# Editing an antibody against a Meloidogyne MSP domain-containing protein

The target is an MSP domain-containing protein from Meloidogyne: MAVQVDPPSVQLPAGGGNVALKLVNAGLEQRFAYKLRSSNNEHYRVNPVFGFVEPNSSATISVDRLPGPPKTDDRLEICFTTVPPDAADARSLFPPGSSGDFKLDVPVAAT

The starting antibody Fv, numbered sequentially along each chain: VH: EVQLVESGGGLVQPGGSLRLSCAASGFTFSEYAIHWVRQAPGKGLEWVAATDSGFDATTYADSVKGRFTISADTSKNTAYLQMNSLRAEDTAVYYCARDLYPDPFAFDYWGQGTLVTVSS VL: DIQMTQSPSSLSASVGDRVTITCRASQSIGTYLAWYQQKPGKAPKLLIYSASSLQSGVPSRFSGSRSGTDFTLTISSLQPEDFATYYCQQYYSGITFGQGTKVEIK

Folding the sequences together gives this model.
Amino acid sequence: MAVQVDPPSVQLPAGGGNVALKLVNAGLEQRFAYKLRSSNNEHYRVNPVFGFVEPNSSATISVDRLPGPPKTDDRLEICFTTVPPDAADARSLFPPGSSGDFKLDVPVAAT
Amino acid sequence: EVQLVESGGGLVQPGGSLRLSCAASGFTFSEYAIHWVRQAPGKGLEWVAATDSGFDATTYADSVKGRFTISADTSKNTAYLQMNSLRAEDTAVYYCARDLYPDPFAFDYWGQGTLVTVSS
Amino acid sequence: DIQMTQSPSSLSASVGDRVTITCRASQSIGTYLAWYQQKPGKAPKLLIYSASSLQSGVPSRFSGSRSGTDFTLTISSLQPEDFATYYCQQYYSGITFGQGTKVEIK
Repeated sequence: MAVQVDPPSVQLPAGGGNVALKLVNAGLEQRFAYKLRSSNNEHYRVNPVFGFVEPNSSATISVDRLPGPPKTDDRLEICFTTVPPDAADARSLFPPGSSGDFKLDVPVAAT
Repeated sequence: EVQLVESGGGLVQPGGSLRLSCAASGFTFSEYAIHWVRQAPGKGLEWVAATDSGFDATTYADSVKGRFTISADTSKNTAYLQMNSLRAEDTAVYYCARDLYPDPFAFDYWGQGTLVTVSS
Repeated sequence: DIQMTQSPSSLSASVGDRVTITCRASQSIGTYLAWYQQKPGKAPKLLIYSASSLQSGVPSRFSGSRSGTDFTLTISSLQPEDFATYYCQQYYSGITFGQGTKVEIK
């Protein structure tokens, strides 16, 4: 269906590193907005946390690991919603309590 | 309307304990981290602790680690700060704040604050 | 720990003046910086997040910018209601605030 994430899971050194997540929209017509949450905001910095994925295109999210103890049970939660034609602000499409139309979880481990 | 209301401040002797509450309303409690930020009289702001009840995650400033415990009761939309082994330097107005979802640790709503005075 | 050095500690300005407050981070923090306004007896109010993003409901005379590890809050035309203390806050690694800048209206 609508959007896939690549890689499907994240592996990073506990001492620090960076990886890119690619959100892939293979559909030809429907634009999506996304919001992202991290289970471990102490050790991960994720940017951007709101954005759009255009039809037949992809969007890139940067995941930085800050130095810290190894941990293998973290995750990123990415919620998606369909976009009105004239939307310019992804944050406004996710009012408080909105879960969007569907969600992807990305496992994250640091060793 | 987003509201955060602190309670539980008061006068306590050094070495004593106190429990602060932060009652939240107007948003989905489990989707935000709740933070405690304190301000000593006439001084600047100091972050203390955070709880993200949706992920069961807690973090603490080094200055309070081992003495303070943050927790949440999602059924009551309330965060708590248990403060033990209190010291004079813990004297401050304690604010609870909500992070700017999903940007961690920027705070878009704050309570009114509750005063904790640690004095013999 | 990342230290935030805020300057000046205080300033006096007239209504209509352009006011600039700076914060310097002790290391790279990207754009993970917020600015707050605090009036006497009140909780802080978020003005700017992500270094330059204006919070909803904040007047457009407030703006934020970044050059490397130097961050600037600008009030383009100071108003009487802008008497307050202003704090920067980094949230890249841990959380630390600048010591504050008190703005007094002449």

Every structure and outcome here comes from a prediction model, and none from a binding experiment.

## Round 1: What happens with tyrosine in place of heavy Pro102, leucine in place of light Tyr32 and methionine in place of light Tyr91?

Computed binding falls sharply. The model cannot place this variant confidently, so its contacts are unknown. In the starting design, the CDR-H3 proline rests against target Leu36, Val49 and Phe50, while both light tyrosines meet target Arg45. A bulky ring may fit the proline's spot poorly, but any of the edits could be responsible.

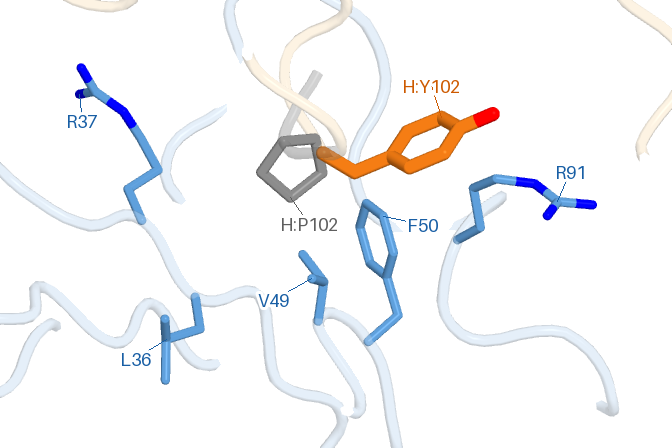
Tyrosine in place of heavy Pro102 near target Leu36, Val49 and Phe50, with the old side chain gray, the new one orange and target residues blue. Dashes in these pictures mark polar contacts in a single prediction; the text counts only contacts that most of the models share.

## Round 2: How about arginine in place of heavy Ser30, tyrosine in place of heavy Phe105 and histidine in place of light Tyr92?

The variant is predicted to bind more weakly. Heavy Arg30 brings a positive charge close to target Lys103, a likely repulsion. Light His92 keeps the backbone hydrogen bond to target Arg45 but loses the tyrosine's packing there and on Leu66. Heavy Tyr105 still meets target Asn41, while heavy Asp103 loses its salt bridge to target Arg91.

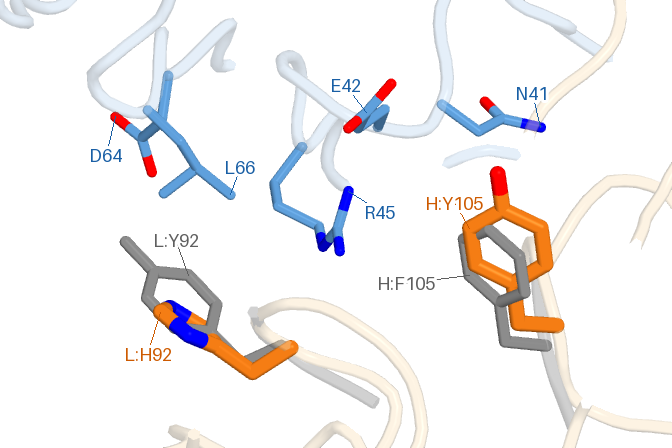
Histidine in place of light Tyr92 and tyrosine in place of heavy Phe105, with target Asn41, Arg45 and Leu66.

## Round 3: What comes of glycine in place of heavy Ser30 and light Tyr49, plus alanine in place of heavy Asp103?

By the model, this design is far less likely to bind, and no reliable pose emerges. The serine and framework tyrosine only graze the target, whereas the aspartate pairs with target Arg91. Losing that charge is a plausible cause, though the glycines could also loosen the antibody's backbone.

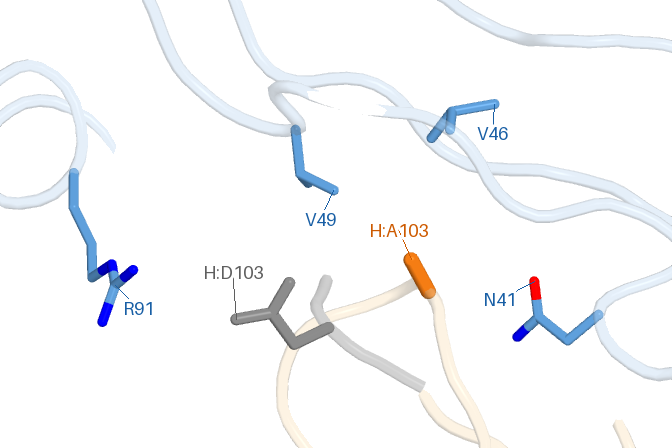
Alanine in place of heavy Asp103, with target Asn41, Val49 and Arg91.

## Round 4: What does aspartate in place of both heavy Glu31 and heavy Leu100 do?

Predicted binding drops steeply, leaving the complex unresolved. Glu31, in CDR-H1, forms a salt bridge with target Lys35, and aspartate offers the same charge with less reach. The other edit puts a charge on a greasy CDR-H3 position that only brushes target Arg91.

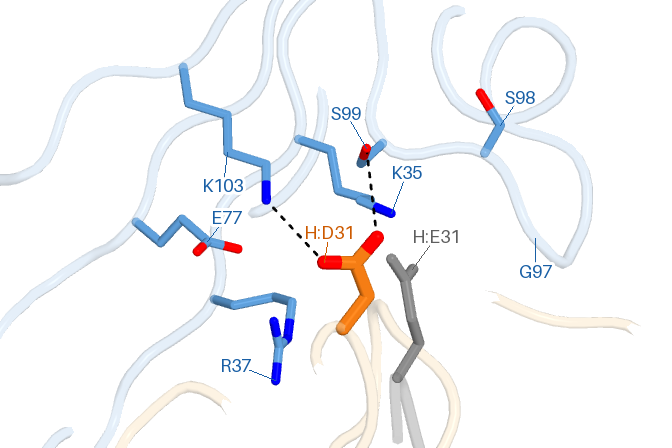
Aspartate in place of heavy Glu31, with target Lys35, Arg37 and Lys103.

## Round 5: What about aspartate in place of heavy Tyr32, tyrosine in place of heavy Phe55 and isoleucine in place of light Tyr91?

Much weaker binding is predicted, with no trustworthy structure to inspect. Heavy Phe55, in CDR-H2, lies across target Arg37, Ser38, Ser39, Arg75 and Glu77, where even an added hydroxyl might crowd the fit. Heavy Tyr32 hardly reaches the target. Light Tyr91 bonds to target Arg45 through the backbone, which a branched side chain could shift.

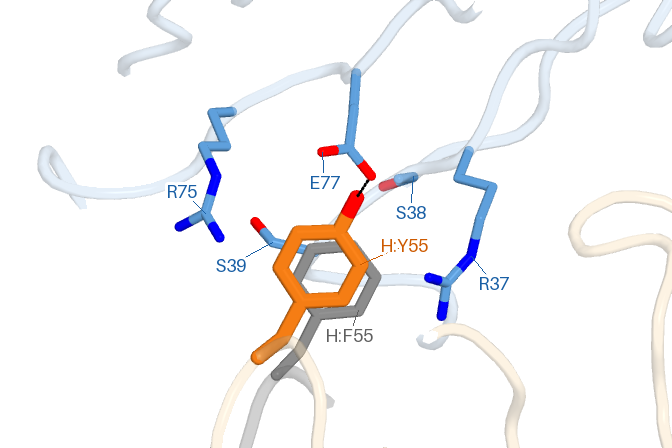
Tyrosine in place of heavy Phe55, with target Arg37, Ser38, Ser39, Arg75 and Glu77.

## Round 6: What follows from aspartate in place of heavy Tyr101, tryptophan in place of heavy Asp103 and glutamate in place of light Tyr49?

The model finds binding far less likely and settles on no dependable pose. Heavy Tyr101 hydrogen-bonds to target Lys35 and packs against it and Arg37, a reach that aspartate may lack. Tryptophan cannot reproduce heavy Asp103's salt bridge to target Arg91, which light Tyr49 only skims.

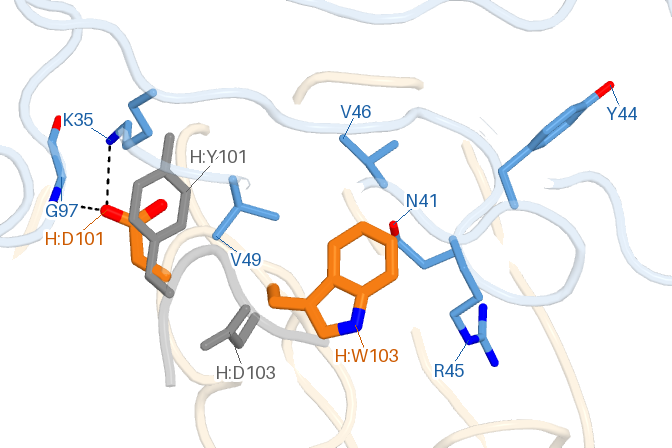
Aspartate in place of heavy Tyr101 and tryptophan in place of heavy Asp103, with target Lys35, Asn41 and Val49.

## Round 7: How does the design take phenylalanine in place of heavy Tyr32 and isoleucine in place of heavy Leu100?

Computed binding is about unchanged. Heavy Phe32 settles against target Pro96, which the tyrosine only brushes, and heavy Ile100 gives up a faint touch on target Arg91. These conservative swaps at marginal contacts seem tolerated, but the starting design remains the current lead.

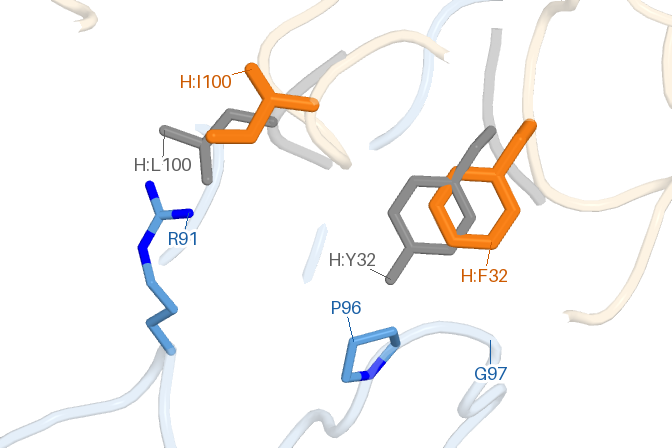
Phenylalanine in place of heavy Tyr32 and isoleucine in place of heavy Leu100, with target Arg91 and Pro96.

## Round 8: What about aspartate in place of heavy Leu100 and Pro104, with alanine in place of heavy Pro102?

Computed binding goes down. Heavy Ala102 keeps target Val49 and Phe50 but loses Leu36, heavy Asp104 lets go of target Asn41, and heavy Asp100 stays marginal. Gains elsewhere, including a salt bridge from heavy Glu31 to target Lys103, do not compensate. Prolines restrict the backbone, so removing both may leave CDR-H3 less well shaped.

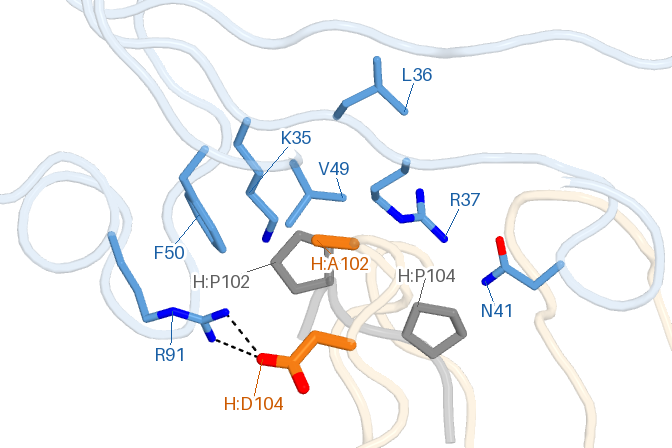
Alanine in place of heavy Pro102 and aspartate in place of heavy Pro104, with target Leu36, Asn41, Val49 and Phe50.

## Round 9: What happens with isoleucine in place of heavy Ala33 and phenylalanine in place of light Ser93?

This variant is predicted to bind more tightly and becomes the current lead. Heavy Ile33 reaches target Asn41, where alanine has no steady contact. In CDR-L3, the serine's light touch gives way to a ring against target Leu66 and Pro67. Both edits plausibly bury more surface, and neither is tested alone.

Other contacts shift too. Heavy Thr28 meets target Gly97 and heavy Glu31 now pairs with both target Lys35 and Arg37, while heavy Tyr101 and Asp103 lose their firm contacts.

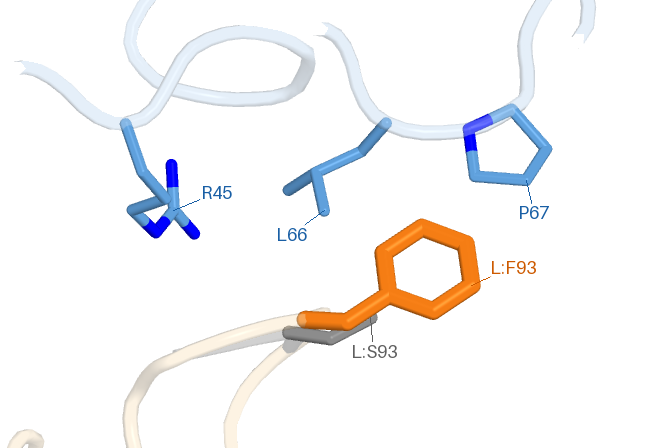
Phenylalanine in place of light Ser93, with target Arg45, Leu66 and Pro67.

## Round 10: What do alanine in place of heavy Thr59 and glutamate in place of heavy Tyr101 bring?

The result is less likely to bind than the current lead, by the model. Heavy Glu101 gains a salt bridge to target Lys35 and a backbone hydrogen bond to Arg91, while heavy Ala59 keeps little of the threonine's packing on target Glu42. The contacts alone do not clearly explain the decline.

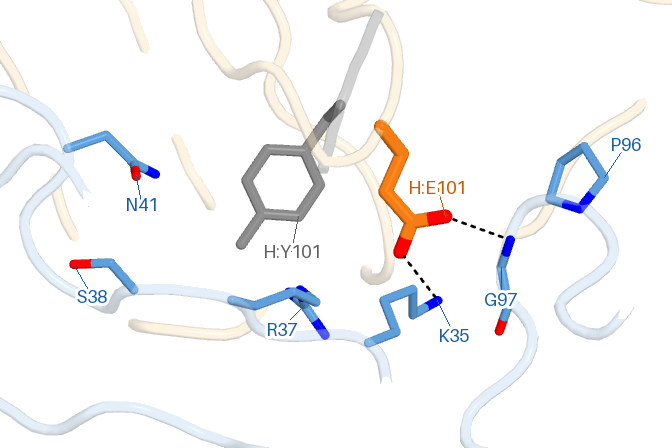
Glutamate in place of heavy Tyr101, with target Lys35 and Arg37.

## Round 11: How about aspartate in place of heavy Glu31, asparagine in place of heavy Asp52 and alanine in place of heavy Pro102?

Predicted binding is much weaker. Heavy Asp31 still pairs with target Arg37 but no longer with Lys35. Neutral heavy Asn52 trades a salt bridge to target Arg37 for a hydrogen bond to the Ser38 backbone. Heavy Ala102 leaves target Phe50, and light Phe93 slips off target Pro67. The losses of charge pairing and packing probably add up.

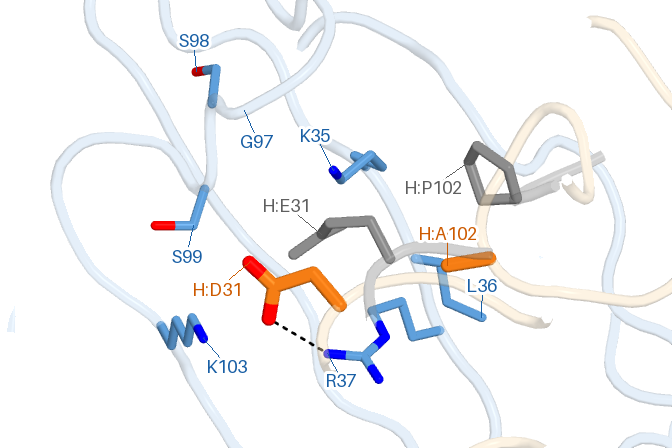
Aspartate in place of heavy Glu31 and alanine in place of heavy Pro102, with target Lys35, Leu36 and Arg37.

## Round 12: What comes of aspartate in place of heavy Glu31 and leucine in place of light Phe93?

The model predicts weaker binding. Heavy Asp31 hydrogen-bonds to the backbone of target Gly97 but forms neither of the glutamate's salt bridges. Light Leu93 covers target Leu66 and misses Pro67. Each replacement keeps its chemical character, so lost reach is the likely problem.

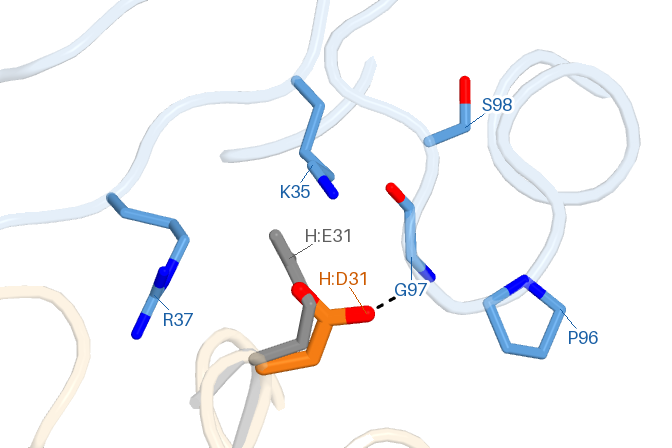
Aspartate in place of heavy Glu31, with target Lys35, Arg37 and Gly97.

## Round 13: What about valine in place of heavy Pro102, leucine in place of heavy Asp103 and aspartate in place of light Tyr32?

Computed binding goes down a long way. Yet heavy Val102 adds packing on target Lys35, Arg37 and Val49, and light Asp32 turns packing on target Arg45 into a salt bridge. Heavy Leu103 merely grazes target Arg91. These contacts do not account for the loss, which may instead involve the shape of CDR-H3.

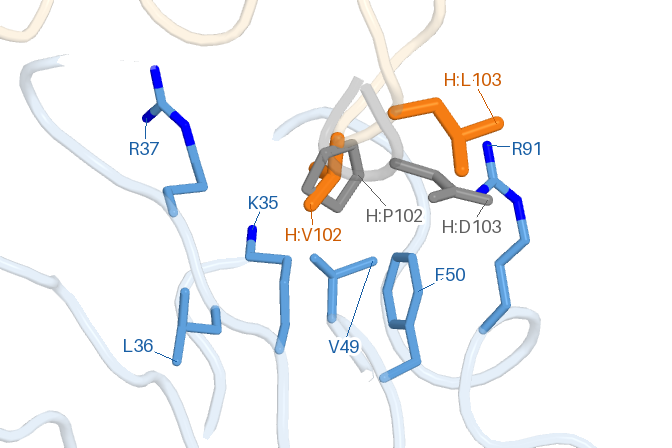
Valine in place of heavy Pro102 and leucine in place of heavy Asp103, with target Val49, Phe50 and Arg91.

## Round 14: What follows from phenylalanine in place of light Tyr32 and isoleucine in place of light Tyr92?

Binding becomes far less likely in the model, which offers no convincing pose. Both tyrosines lie against target Arg45 in the current lead, and light Tyr92 also covers target Leu66. Removing their hydroxyls and one ring may spoil that patch.

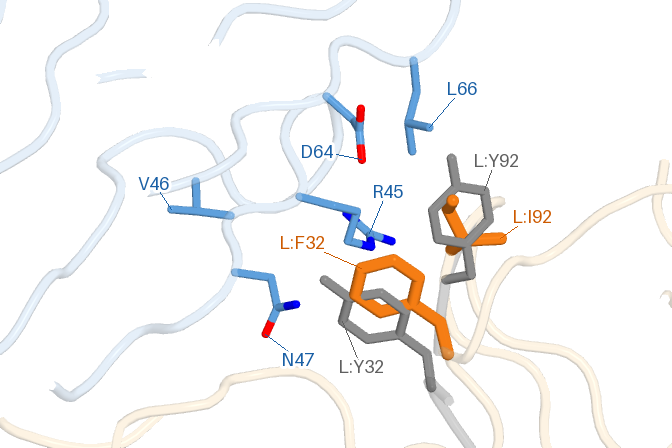
Isoleucine in place of light Tyr92 and phenylalanine in place of light Tyr32, with target Arg45, Asn47 and Leu66.

## Round 15: How do arginine in place of heavy Tyr32 and phenylalanine in place of heavy Leu100 fare?

Together they are predicted to bind more weakly. Heavy Arg32 sits near target Arg91, where like charges probably repel, and heavy Phe100 makes only glancing contact. New hydrogen bonds to the target's backbone appear elsewhere, but heavy Glu31 loses its salt bridge to target Arg37 and light Phe93 leaves target Pro67.

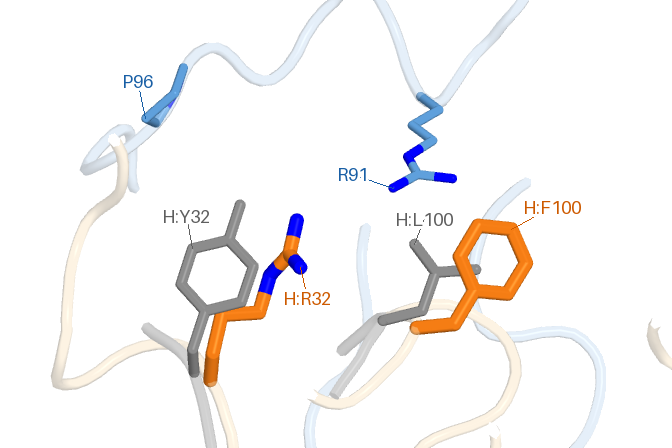
Arginine in place of heavy Tyr32 and phenylalanine in place of heavy Leu100, with target Arg91 and Pro96.

## Round 16: What happens with asparagine in place of heavy Asp52, phenylalanine in place of heavy Leu100 and methionine in place of heavy Pro102?

Computed binding plunges, and the pose is uncertain. The edits remove the charge that pairs with target Arg37, enlarge a residue with no steady contact, and put a flexible chain where proline meets target Phe50. Their separate costs are unknown.

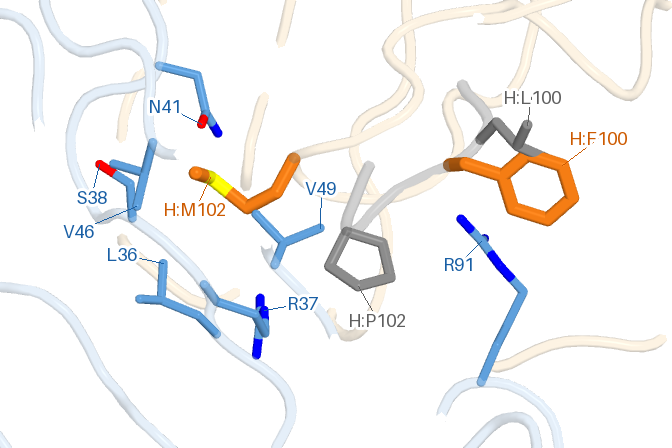
Methionine in place of heavy Pro102 and phenylalanine in place of heavy Leu100, laid onto the current lead's pose with target Arg37, Val49 and Arg91.

## Round 17: What about alanine in place of heavy Thr59 and light Ile95, with glutamate in place of heavy Tyr101?

This design is predicted to bind much more tightly and becomes the current lead. Heavy Glu101 again engages target Lys35 and Arg91, while heavy Glu31 releases Lys35. Heavy Ala59 keeps the packing on target Glu42, which gains a backbone hydrogen bond with heavy Tyr60 and a salt bridge with heavy Lys65. Light Tyr32 now meets target Asn47.

Only light Ala95 separates this variant from round 10, so it makes the difference in this background. Neither it nor the isoleucine steadily touches the target, suggesting an indirect effect, perhaps on how the loops settle.

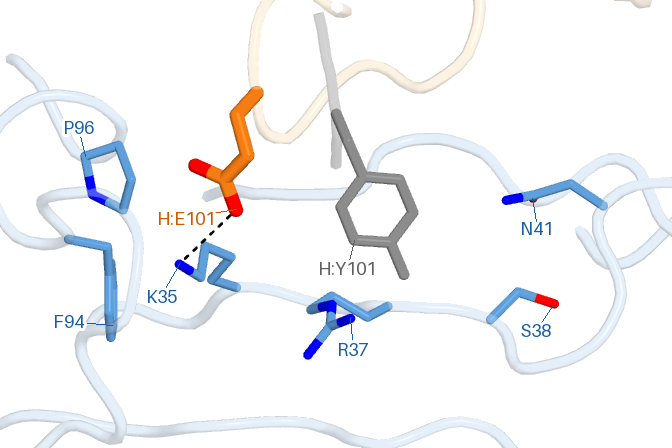
Glutamate in place of heavy Tyr101, with target Lys35 and Arg37.

## What this target wants from a binder

The best design overall comes from round 17 and is predicted to bind far more tightly than the start. It carries heavy Ile33, Ala59 and Glu101, and light Phe93 and Ala95: VH: EVQLVESGGGLVQPGGSLRLSCAASGFTFSEYIIHWVRQAPGKGLEWVAATDSGFDATAYADSVKGRFTISADTSKNTAYLQMNSLRAEDTAVYYCARDLEPDPFAFDYWGQGTLVTVSS VL: DIQMTQSPSSLSASVGDRVTITCRASQSIGTYLAWYQQKPGKAPKLLIYSASSLQSGVPSRFSGSRSGTDFTLTISSLQPEDFATYYCQQYYFGATFGQGTKVEIK

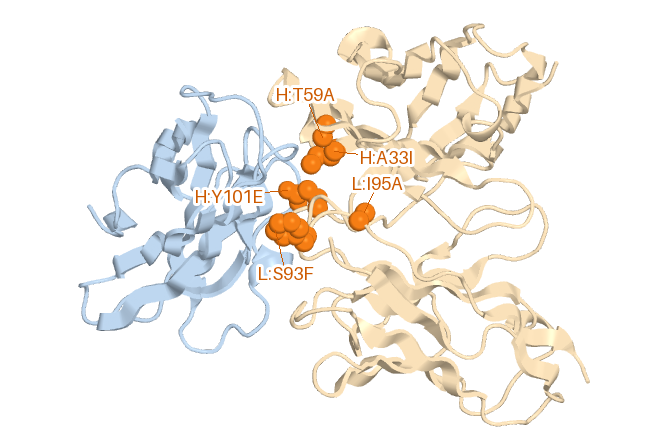
The final complex, with the target pale blue, the binder pale orange and side chains that differ from the start as orange spheres.

The predictions favor acidic side chains facing the target's basic ones: heavy Asp52 at Arg37, heavy Glu101 at Lys35 and heavy Asp103 at Arg91. Glu101 belongs to an improvement only alongside light Ala95. Target Glu42 takes the opposite charge, from heavy Lys65.

They also favor rings for packing. Heavy Phe55 covers the patch around target Arg37, heavy Pro102 meets target Val49 and Phe50, and heavy Pro104 and Phe105 meet target Asn41. Light Tyr32 and Tyr92 flank target Asn47, while light Phe93 lies on target Arg45, Asp64 and Leu66.

The model disfavors arginine near target Arg91 or Lys103, shortening heavy Glu31, and replacing heavy Asp52, Pro102, Asp103 or the light CDR tyrosines tried here. These edits always come in combinations, so each warning is an inference.